# Refining an antibody Fv against emfourin

The starting design was an antibody Fv set against a helical patch and a neighboring strand of emfourin, the protealysin inhibitor from Microbacterium agarici.

Target sequence: MTPEHSVPLEQDSSPRSIVVERSGGVAGVRRSWRAELDERPEGARLRTLIETVDWARGLRVGEAGADGFRYRIRCLTSSQTCVLEAQLAESELTTTWRELIERVRESDSA

Starting heavy (VH) and light (VL) chains: VH: QVQLQQSGPELEKPGASVKISCKASGYTSTSYNFNWVKQSHGKSLEWIGLIMLRTSQTSYNQKFRGKATLTVDKSSSTAYMDLLSLTSEDSAVYFCARSDFFSTYFEYWGSGTPVTVSS VL: DIELTQSPAIMSASPGEKVTMTCSASSSVENIHWYQQKSGTSPKRWIYDTSKLASGVPGRFSGSGSGNSYSLTISSVEAEDDATYYCQQEFNFLATFGSGTKVEIK

Predicted structure:
Amino acid sequence: MTPEHSVPLEQDSSPRSIVVERSGGVAGVRRSWRAELDERPEGARLRTLIETVDWARGLRVGEAGADGFRYRIRCLTSSQTCVLEAQLAESELTTTWRELIERVRESDSA
Amino acid sequence: QVQLQQSGPELEKPGASVKISCKASGYTSTSYNFNWVKQSHGKSLEWIGLIMLRTSQTSYNQKFRGKATLTVDKSSSTAYMDLLSLTSEDSAVYFCARSDFFSTYFEYWGSGTPVTVSS
Amino acid sequence: DIELTQSPAIMSASPGEKVTMTCSASSSVENIHWYQQKSGTSPKRWIYDTSKLASGVPGRFSGSGSGNSYSLTISSVEAEDDATYYCQQEFNFLATFGSGTKVEIK
């Protein structure tokens, strides 16, 4: 069934997944985690956190003074279009950003 | 059923400040943003900035930093824009428009608030 | 800071003609949205997510494009299509409008 005047329910403009990429650190290892933003309760909790973190501040250039990990967080549509992005050094993470990142990591390992 | 009601026309002198408002009604979610748009001479639309209802976070067009200040009253679902140090170049119609948090388009528009700056 | 360049700025058409207007982005964007504005009124959402028609928009309108090149087409213009059309984009809560294409129906 195709909606004619779409009220997005899993539409291309709505995010379907969130990807956390971690780089830097002493070893220089890159890691990546992915969580689905489906209709189940964990997907809803992730969406609430996504709407709480400060995306406008999170679009930063460079990583001046970063000796630890750096994080790139992206929300993607079903077509893999990036609709939100943040780039944050570990020292810039708020409590809410840390919770979001950890829930994405836990969802990936589940 | 969503409506954006803007405050009425303003007539001001150069150097003054003005505060205009936009009240949203007919909506049950707080996951949306108020956008402000300037239109001079009825032709060009310029995006001024937005404010997120739920968190009061703002994003501004660099051109309007220092000219416009956006605030919101969550309990009344009302957004405000202060225009500072008015000049004749600020004479325009100012629209508010709503976007959902993840949408990049403006779904609902107010009727506009004319601001006239004359000496 | 993405600039949107609309072309042409003004065009004339007779009823029944096909018209196409363009919106060019200074760098690649994911989607372009279009608004119709008649003189003395608020803009109306017309086409969103590049190609989806807003509720109530006649089927003679279509939108297309990708990357940094987008267009709005009216397959057979009617007198009521006399208006200015604006394109718009947004990413990470920074939005930009094009300068508009005024369509005059003769």

All structures and binding outcomes here were estimated by computation, and none was measured. Numbering runs sequentially along each chain, without an antibody numbering scheme. Binder residues are labeled heavy or light, and all others belong to the target.

Heavy Ser31, Arg54, Phe101 and Phe102 converged on the target's Glu51. Light Phe91, Asn92 and Phe93 lay along the target's Cys82 to Glu85, also reaching Trp55 and Leu59. Each trial was compared with the parent sequence, the best design up to that point.

## Around the target's Glu51 and Glu85

Trial 1 made heavy S31Y/Q57L/F101Y, replacing two partners of Glu51 and a glutamine resting on Asp54. Predicted binding was essentially unchanged. Both tyrosines kept the Glu51 contacts, while heavy Leu57 met Thr52 in a shifted pose.

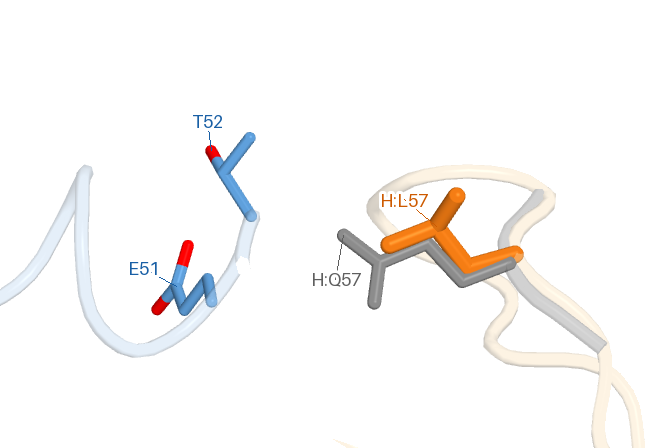
Heavy Q57L near Glu51 and Thr52, with the old binder laid onto the new pose, the old side chain gray, the new one orange and target residues blue. The close-ups each come from a single predicted structure, whose polar contacts are dashed; the text counts only contacts that most of the models share.

Trial 2 combined heavy F101W with light E30K/N92L. The old residues touched Glu51, Thr81 and Leu59, respectively, and light Asn92 also hydrogen-bonded to the Glu85 backbone. The calculation strongly disfavored this variant. No reliable pose emerged, though extra bulk or the loss of a polar group beside the strand may have contributed.

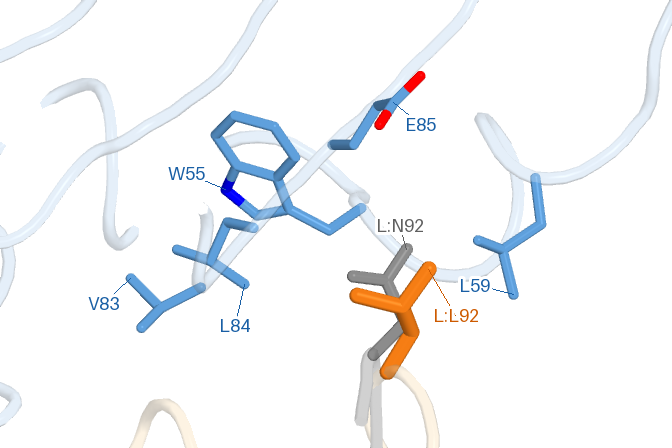
Light N92L with target Trp55, Leu59 and Val83 to Glu85.

Trial 3 paired heavy Q57L with light Y48F/N92S, changing the Asp54 contact, a framework residue off the interface and the Glu85 partner. The model judged binding about equally likely. Although the pose shifted, heavy Leu57 touched Asp54 and light Ser92 kept the backbone hydrogen bond, suggesting that a small hydroxyl side chain could stand in for asparagine.

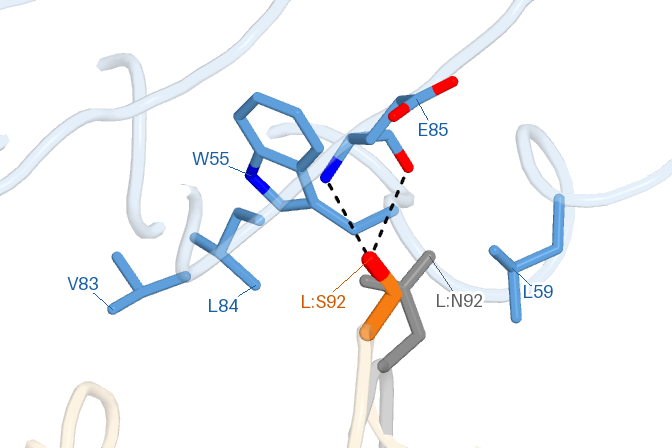
Light N92S with target Trp55, Leu59 and Val83 to Glu85.

In trial 4, light L53P/S55K/N92T replaced two residues without steady contacts and, again, the asparagine beside Glu85. The calculation showed no preference. Light Thr92 kept the hydrogen bond and added Trp55, and light Lys55 grazed Glu10, but the pose moved and light Phe91 lost Val83. Gains and losses may have canceled.

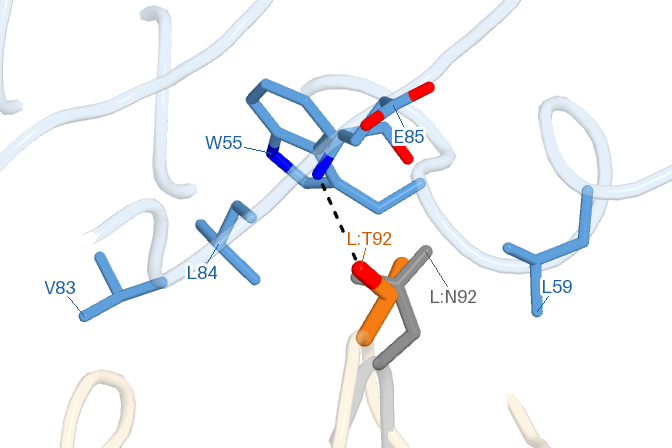
Light N92T with target Trp55, Leu59 and Val83 to Glu85.

Trial 5 joined heavy F101L to light F91L/N92D, exchanging the rings against Glu51 and Cys82/Val83 along with the Glu85 partner. This was a much poorer predicted binder, with no dependable pose. Leucine offers less flat surface than phenylalanine, and aspartate could have been repelled by Glu85.

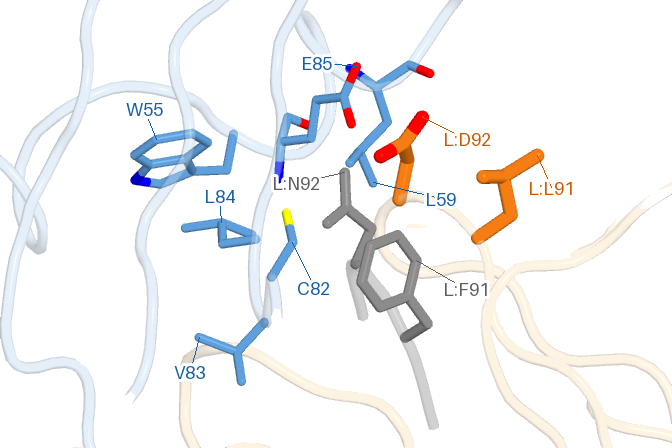
Light N92D/F91L with target Trp55, Leu59 and Cys82 to Glu85.

Trial 6 made heavy M52F/F102W and light N92T. Heavy Met52 had no steady contact, heavy Phe102 lay against Pro15, Ile50, Glu51 and Leu84, and light Asn92 met Leu59 and Glu85. The variant was favored by the calculation and became the parent sequence. Heavy Trp102 retained the nonpolar contacts and hydrogen-bonded to Glu51, plausibly through the ring NH that phenylalanine lacks. Light Thr92 added Trp55, heavy Phe101 gained Leu84 and light Leu94 gained Leu59, although heavy Arg54 lost its salt bridge. Since N92T had appeared in a neutral trial, the heavy replacements probably mattered, but none was isolated.

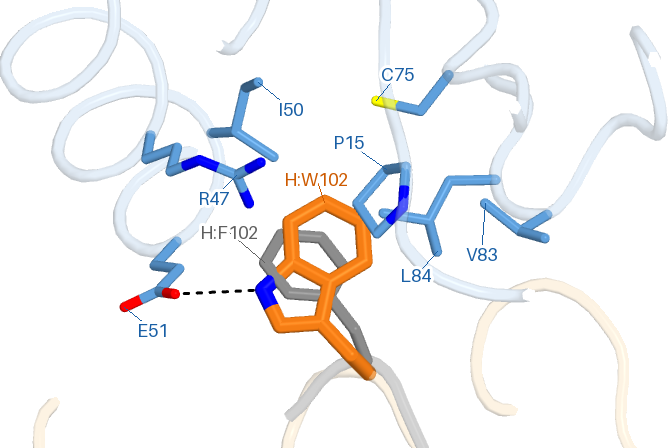
Heavy F102W with target Pro15, Arg47, Ile50, Glu51 and Leu84.

## The third CDR loops and their surroundings

Trial 7 introduced heavy T55Y/T104S and light N31F. Of the old residues, only heavy Thr55 reached the target, brushing Glu51 and Thr52. The result was expected to be a weaker binder. Heavy Tyr55 pressed against that pair, and light Phe31 covered Gln11 to Ser13. However, heavy Arg54 traded its hydrogen bonds to the Glu51 backbone and Thr52 for a salt bridge, and heavy Phe101 lost Trp55. The bulky tyrosine may have displaced its neighbors.

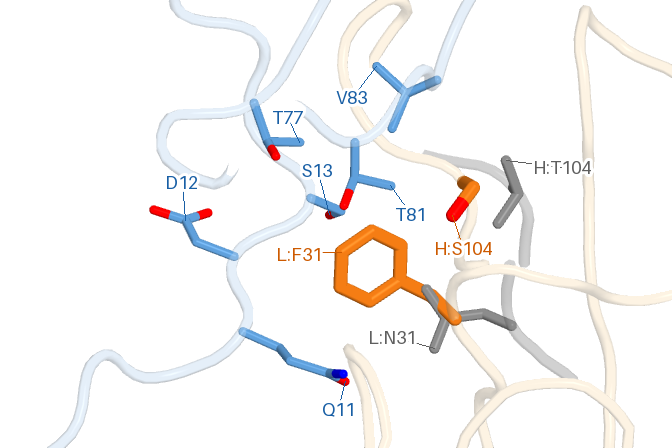
Light N31F and heavy T104S with target Gln11 to Ser13, Thr77 and Thr81.

Trial 8 tested heavy F101L with light E30R/A54I. The phenylalanine lay among Ile50, Glu51, Trp55 and Leu84, the glutamate touched Thr81, and the alanine had no partner. By the model, binding became far less likely. The pose was unresolved, as in trial 5, hinting that leucine filled the ring's space poorly.

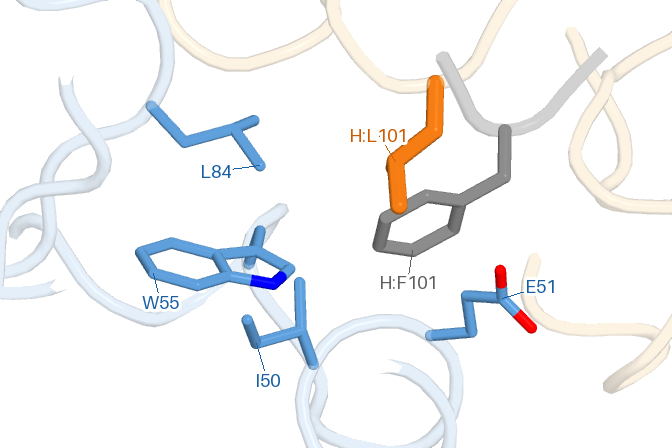
Heavy F101L with target Ile50, Glu51, Trp55 and Leu84.

In trial 9, heavy S59R and light L53V/T92R replaced a serine grazing Ala56, a leucine off the interface and the threonine against Trp55, Leu59 and Glu85. The variant was heavily disfavored by the calculation and could not be placed reliably. A long, charged arginine may have been hard to fit where threonine sat against the backbone.

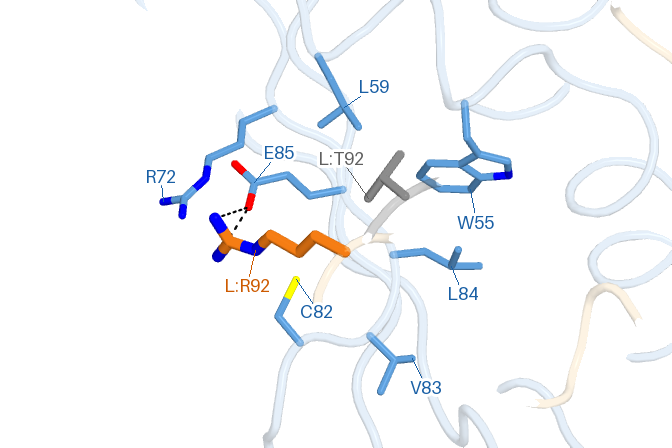
Light T92R with target Trp55, Leu59, Arg72 and Val83 to Glu85.

Trial 10 combined heavy F101Y with light T92Q/F93R, all at positions touching Trp55, with both rings also meeting Leu84. A far weaker binder was expected, and the pose was uncertain. Heavy Tyr101 had been tolerated in trial 1, so suspicion fell more on the light replacements, which put long polar side chains on a hydrophobic patch.

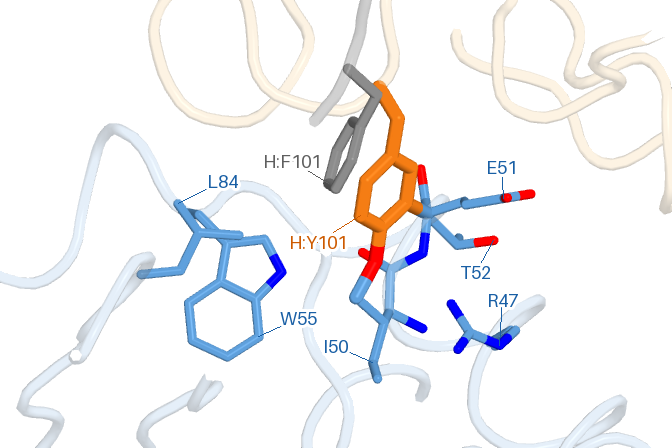
Heavy F101Y with target Ile50, Glu51, Trp55 and Leu84.

Trial 11 made heavy F101Y/W102F and light D49E, altering both rings beside Ile50 and Glu51 and an aspartate skimming Ser13. It was a much poorer predicted binder, without a trustworthy pose. Losing tryptophan's hydrogen bond may have hurt, but trial 1 had accommodated the same pair of rings, so the size of the drop went unexplained.

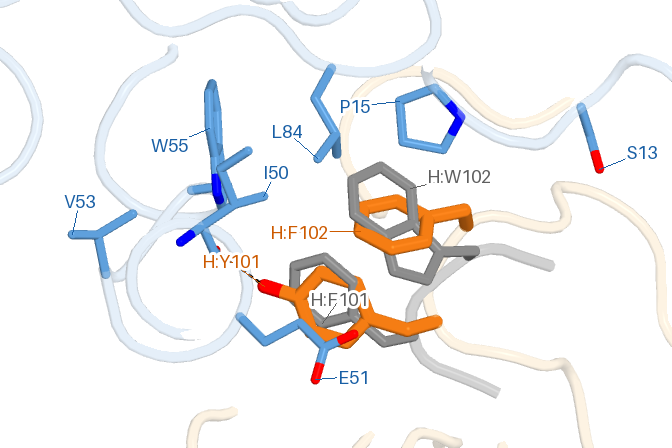
Heavy W102F/F101Y with target Pro15, Ile50, Glu51, Trp55 and Leu84.

Trial 12 paired heavy F101N with light A54T/T92K, replacing the ring against Ile50 and Trp55, a noncontacting alanine and the Glu85 partner. The model found binding much less likely and settled on no pose. Asparagine was probably too small and polar for its site, and lysine perhaps too long.

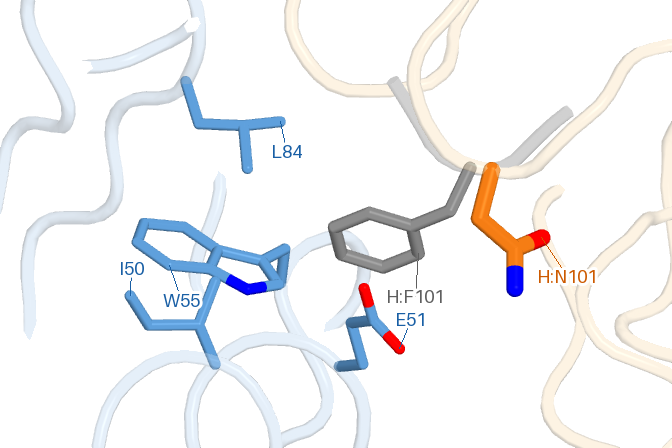
Heavy F101N, with the variant laid onto the earlier design's pose, near target Ile50, Glu51, Trp55 and Leu84.

## The first and second CDR loops and their neighbors

Trial 13, heavy S31A/T55G/S59G, trimmed a serine hydrogen-bonded to Glu51 and two residues brushing Glu51/Thr52 and Ala56. The calculation strongly disfavored it. Heavy Ala31 and Gly55 made no steady contact, and heavy Arg54 again exchanged hydrogen bonds for a salt bridge. The missing hydroxyl at heavy position 31 and a loop loosened by glycines were plausible causes.

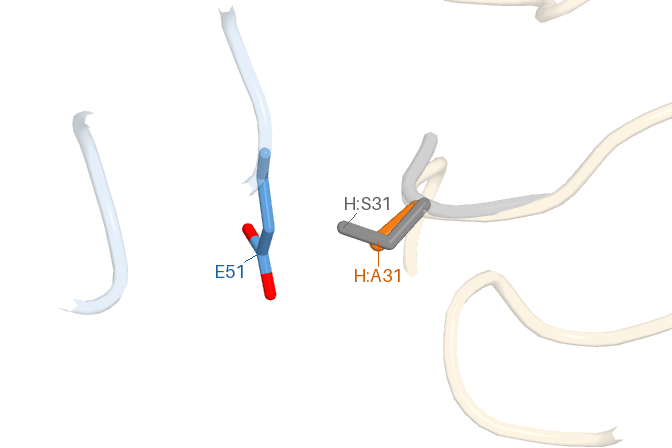
Heavy S31A with target Glu51.

Trial 14 brought together heavy R54K and light E30A/N31F. The arginine hydrogen-bonded to Thr52 and the Glu51 backbone, the glutamate touched Thr81, and the asparagine had no steady partner. This variant was expected to be a stronger binder and became the parent sequence. Heavy Lys54 formed a salt bridge with Glu51, light Ala30 kept Thr81, and light Phe31 spread across Gln11 to Ser13 and Thr77. Light Asp49 also engaged Asp12 and Ser13, while heavy Phe101 lost Trp55 and Leu84. Broader coverage of the target's loop probably helped, though trial 7 showed that N31F did not guarantee a gain.

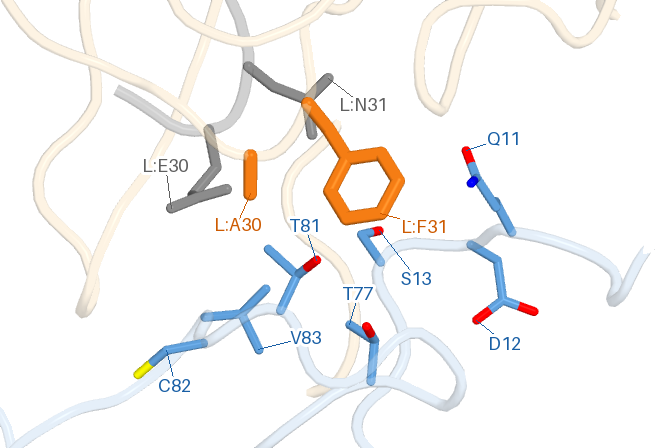
Light N31F/E30A with target Gln11 to Ser13, Thr77 and Thr81.

Trial 15 made heavy Q57K/Y105H and light F31K. The glutamine met Asp54 and the Thr52 backbone, the tyrosine grazed Ser13, and the phenylalanine covered the Gln11 loop and Thr77. Binding was far less likely, by the model. Light Lys31 retained only Ser13, heavy His105 lost contact, and heavy Lys57 kept only Asp54. Heavy Ser31 and Lys54 also released Glu51. Nearby acidic residues apparently did not make lysine an adequate substitute for the ring or the amide.

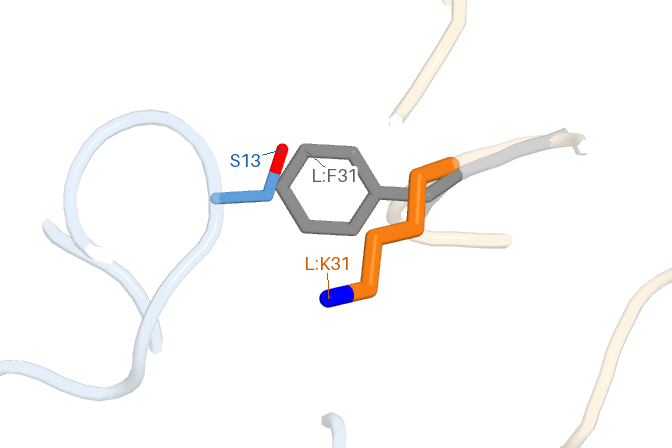
Light F31K beside target Ser13, with the old binder laid onto the new pose.

In trial 16, heavy Q57N/S59L and light D49N changed the glutamine at Thr52 and Asp54, the serine near Ala56 and the aspartate against Asp12 and Ser13. It was a better predicted binder and was carried forward as the parent sequence. Heavy Asn57 hydrogen-bonded to the Val53 backbone, and heavy Leu59 rested on the target's Ala56 and Leu59. Light Asn49 kept a hydrogen bond to Ser13. Added hydrophobic contact and less negative charge near Asp12 may have outweighed losses elsewhere, including light Phe31's contact with Gln11.

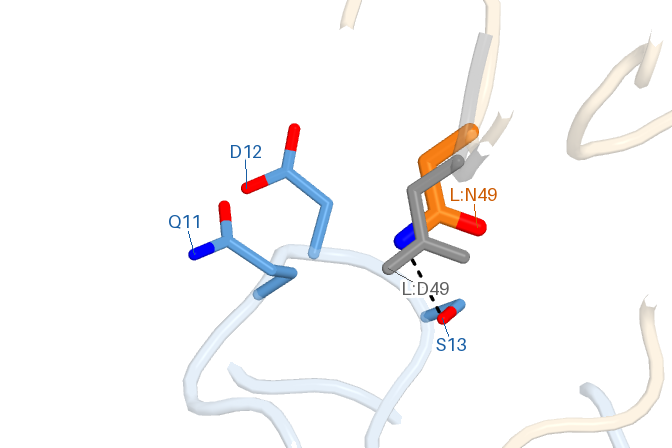
Light D49N with target Gln11, Asp12 and Ser13.

Trial 17 tested heavy T58S with light K52R/F93I, at residues that skimmed Asp54/Ala56, touched Gln11 and lay against Trp55/Leu84, respectively. A much weaker binder was expected. Light Arg52 kept Gln11, but heavy Ser58 lost contact and light Ile93 only grazed its partners. Heavy Asn57 also lost Asp54, and light Phe31 lost Thr77. Hydrophobicity without the ring's reach seemed insufficient at light position 93.

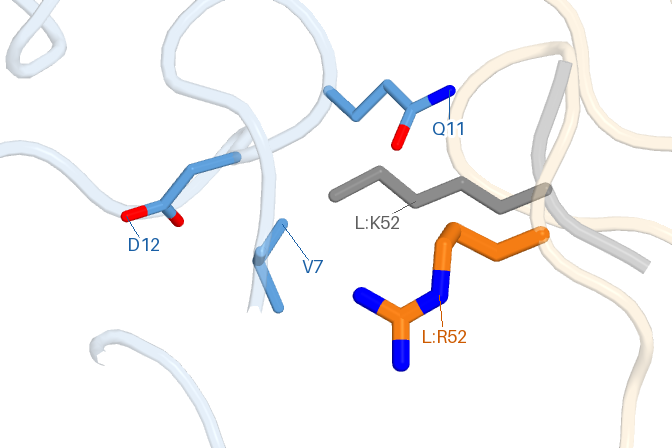
Light K52R with target Val7, Gln11 and Asp12.

Trial 18 combined heavy L59N/F101L with light T92R, replacing contacts with the target's Ala56/Leu59, Ile50/Glu51 and Val83/Glu85 backbone, respectively. The calculation disfavored it by a wide margin and gave no credible pose. F101L and T92R had each accompanied earlier sharp declines, and asparagine probably suited the nonpolar patch less well than leucine.

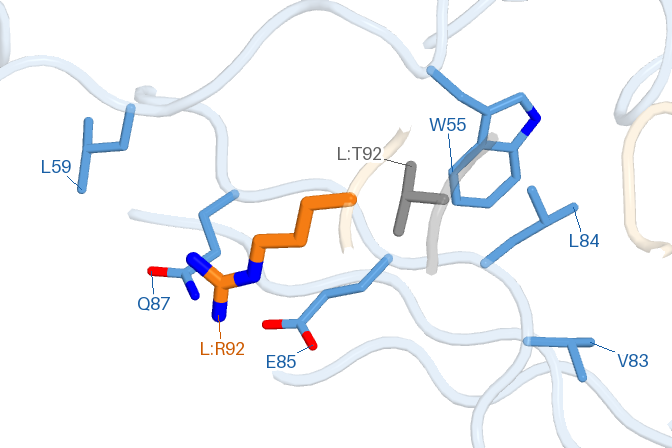
Light T92R with target Trp55, Leu59, Val83 to Glu85 and Gln87.

## The whole interface

The best design came from trial 16 and carried heavy M52F/R54K/Q57N/S59L/F102W and light E30A/N31F/D49N/N92T. It was a far better predicted binder than the start, with a confidently modeled interface.

Final sequences: VH: QVQLQQSGPELEKPGASVKISCKASGYTSTSYNFNWVKQSHGKSLEWIGLIFLKTSNTLYNQKFRGKATLTVDKSSSTAYMDLLSLTSEDSAVYFCARSDFWSTYFEYWGSGTPVTVSS VL: DIELTQSPAIMSASPGEKVTMTCSASSSVAFIHWYQQKSGTSPKRWIYNTSKLASGVPGRFSGSGSGNSYSLTISSVEAEDDATYYCQQEFTFLATFGSGTKVEIK

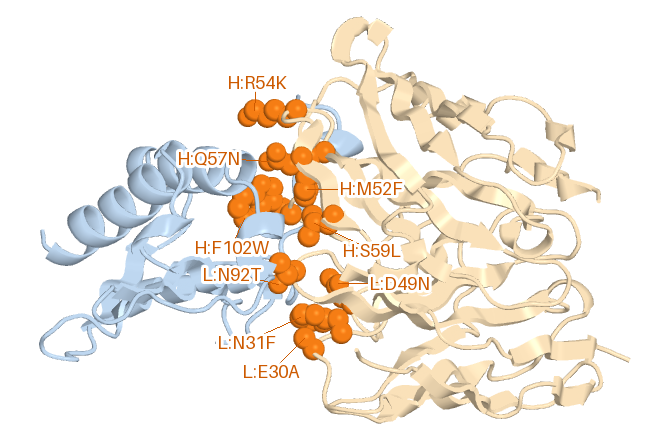
The whole final complex, with the target pale blue, the binder pale orange and side chains that differ from the start as orange spheres.

Because replacements came in groups, the preferences at individual positions remain inferences. Around the target's Ile50 and Glu51, the predictions favored aromatic rings and polar partners together: heavy Phe101 and Trp102, a hydrogen-bond donor at heavy position 31 and lysine at heavy position 54. Along Trp55, Leu59 and Cys82 to Glu85, they favored phenylalanines at light positions 91 and 93, flanking a small, neutral polar residue such as threonine. At the edges, they favored heavy Asn57 by Val53, heavy Leu59 by Ala56, and light Phe31 and Asn49 by Ser13.

The predictions argued against nonaromatic side chains at heavy position 101 or light positions 91 and 93, long or charged ones at light position 92, and trimming the small polar residues around the target's Glu51.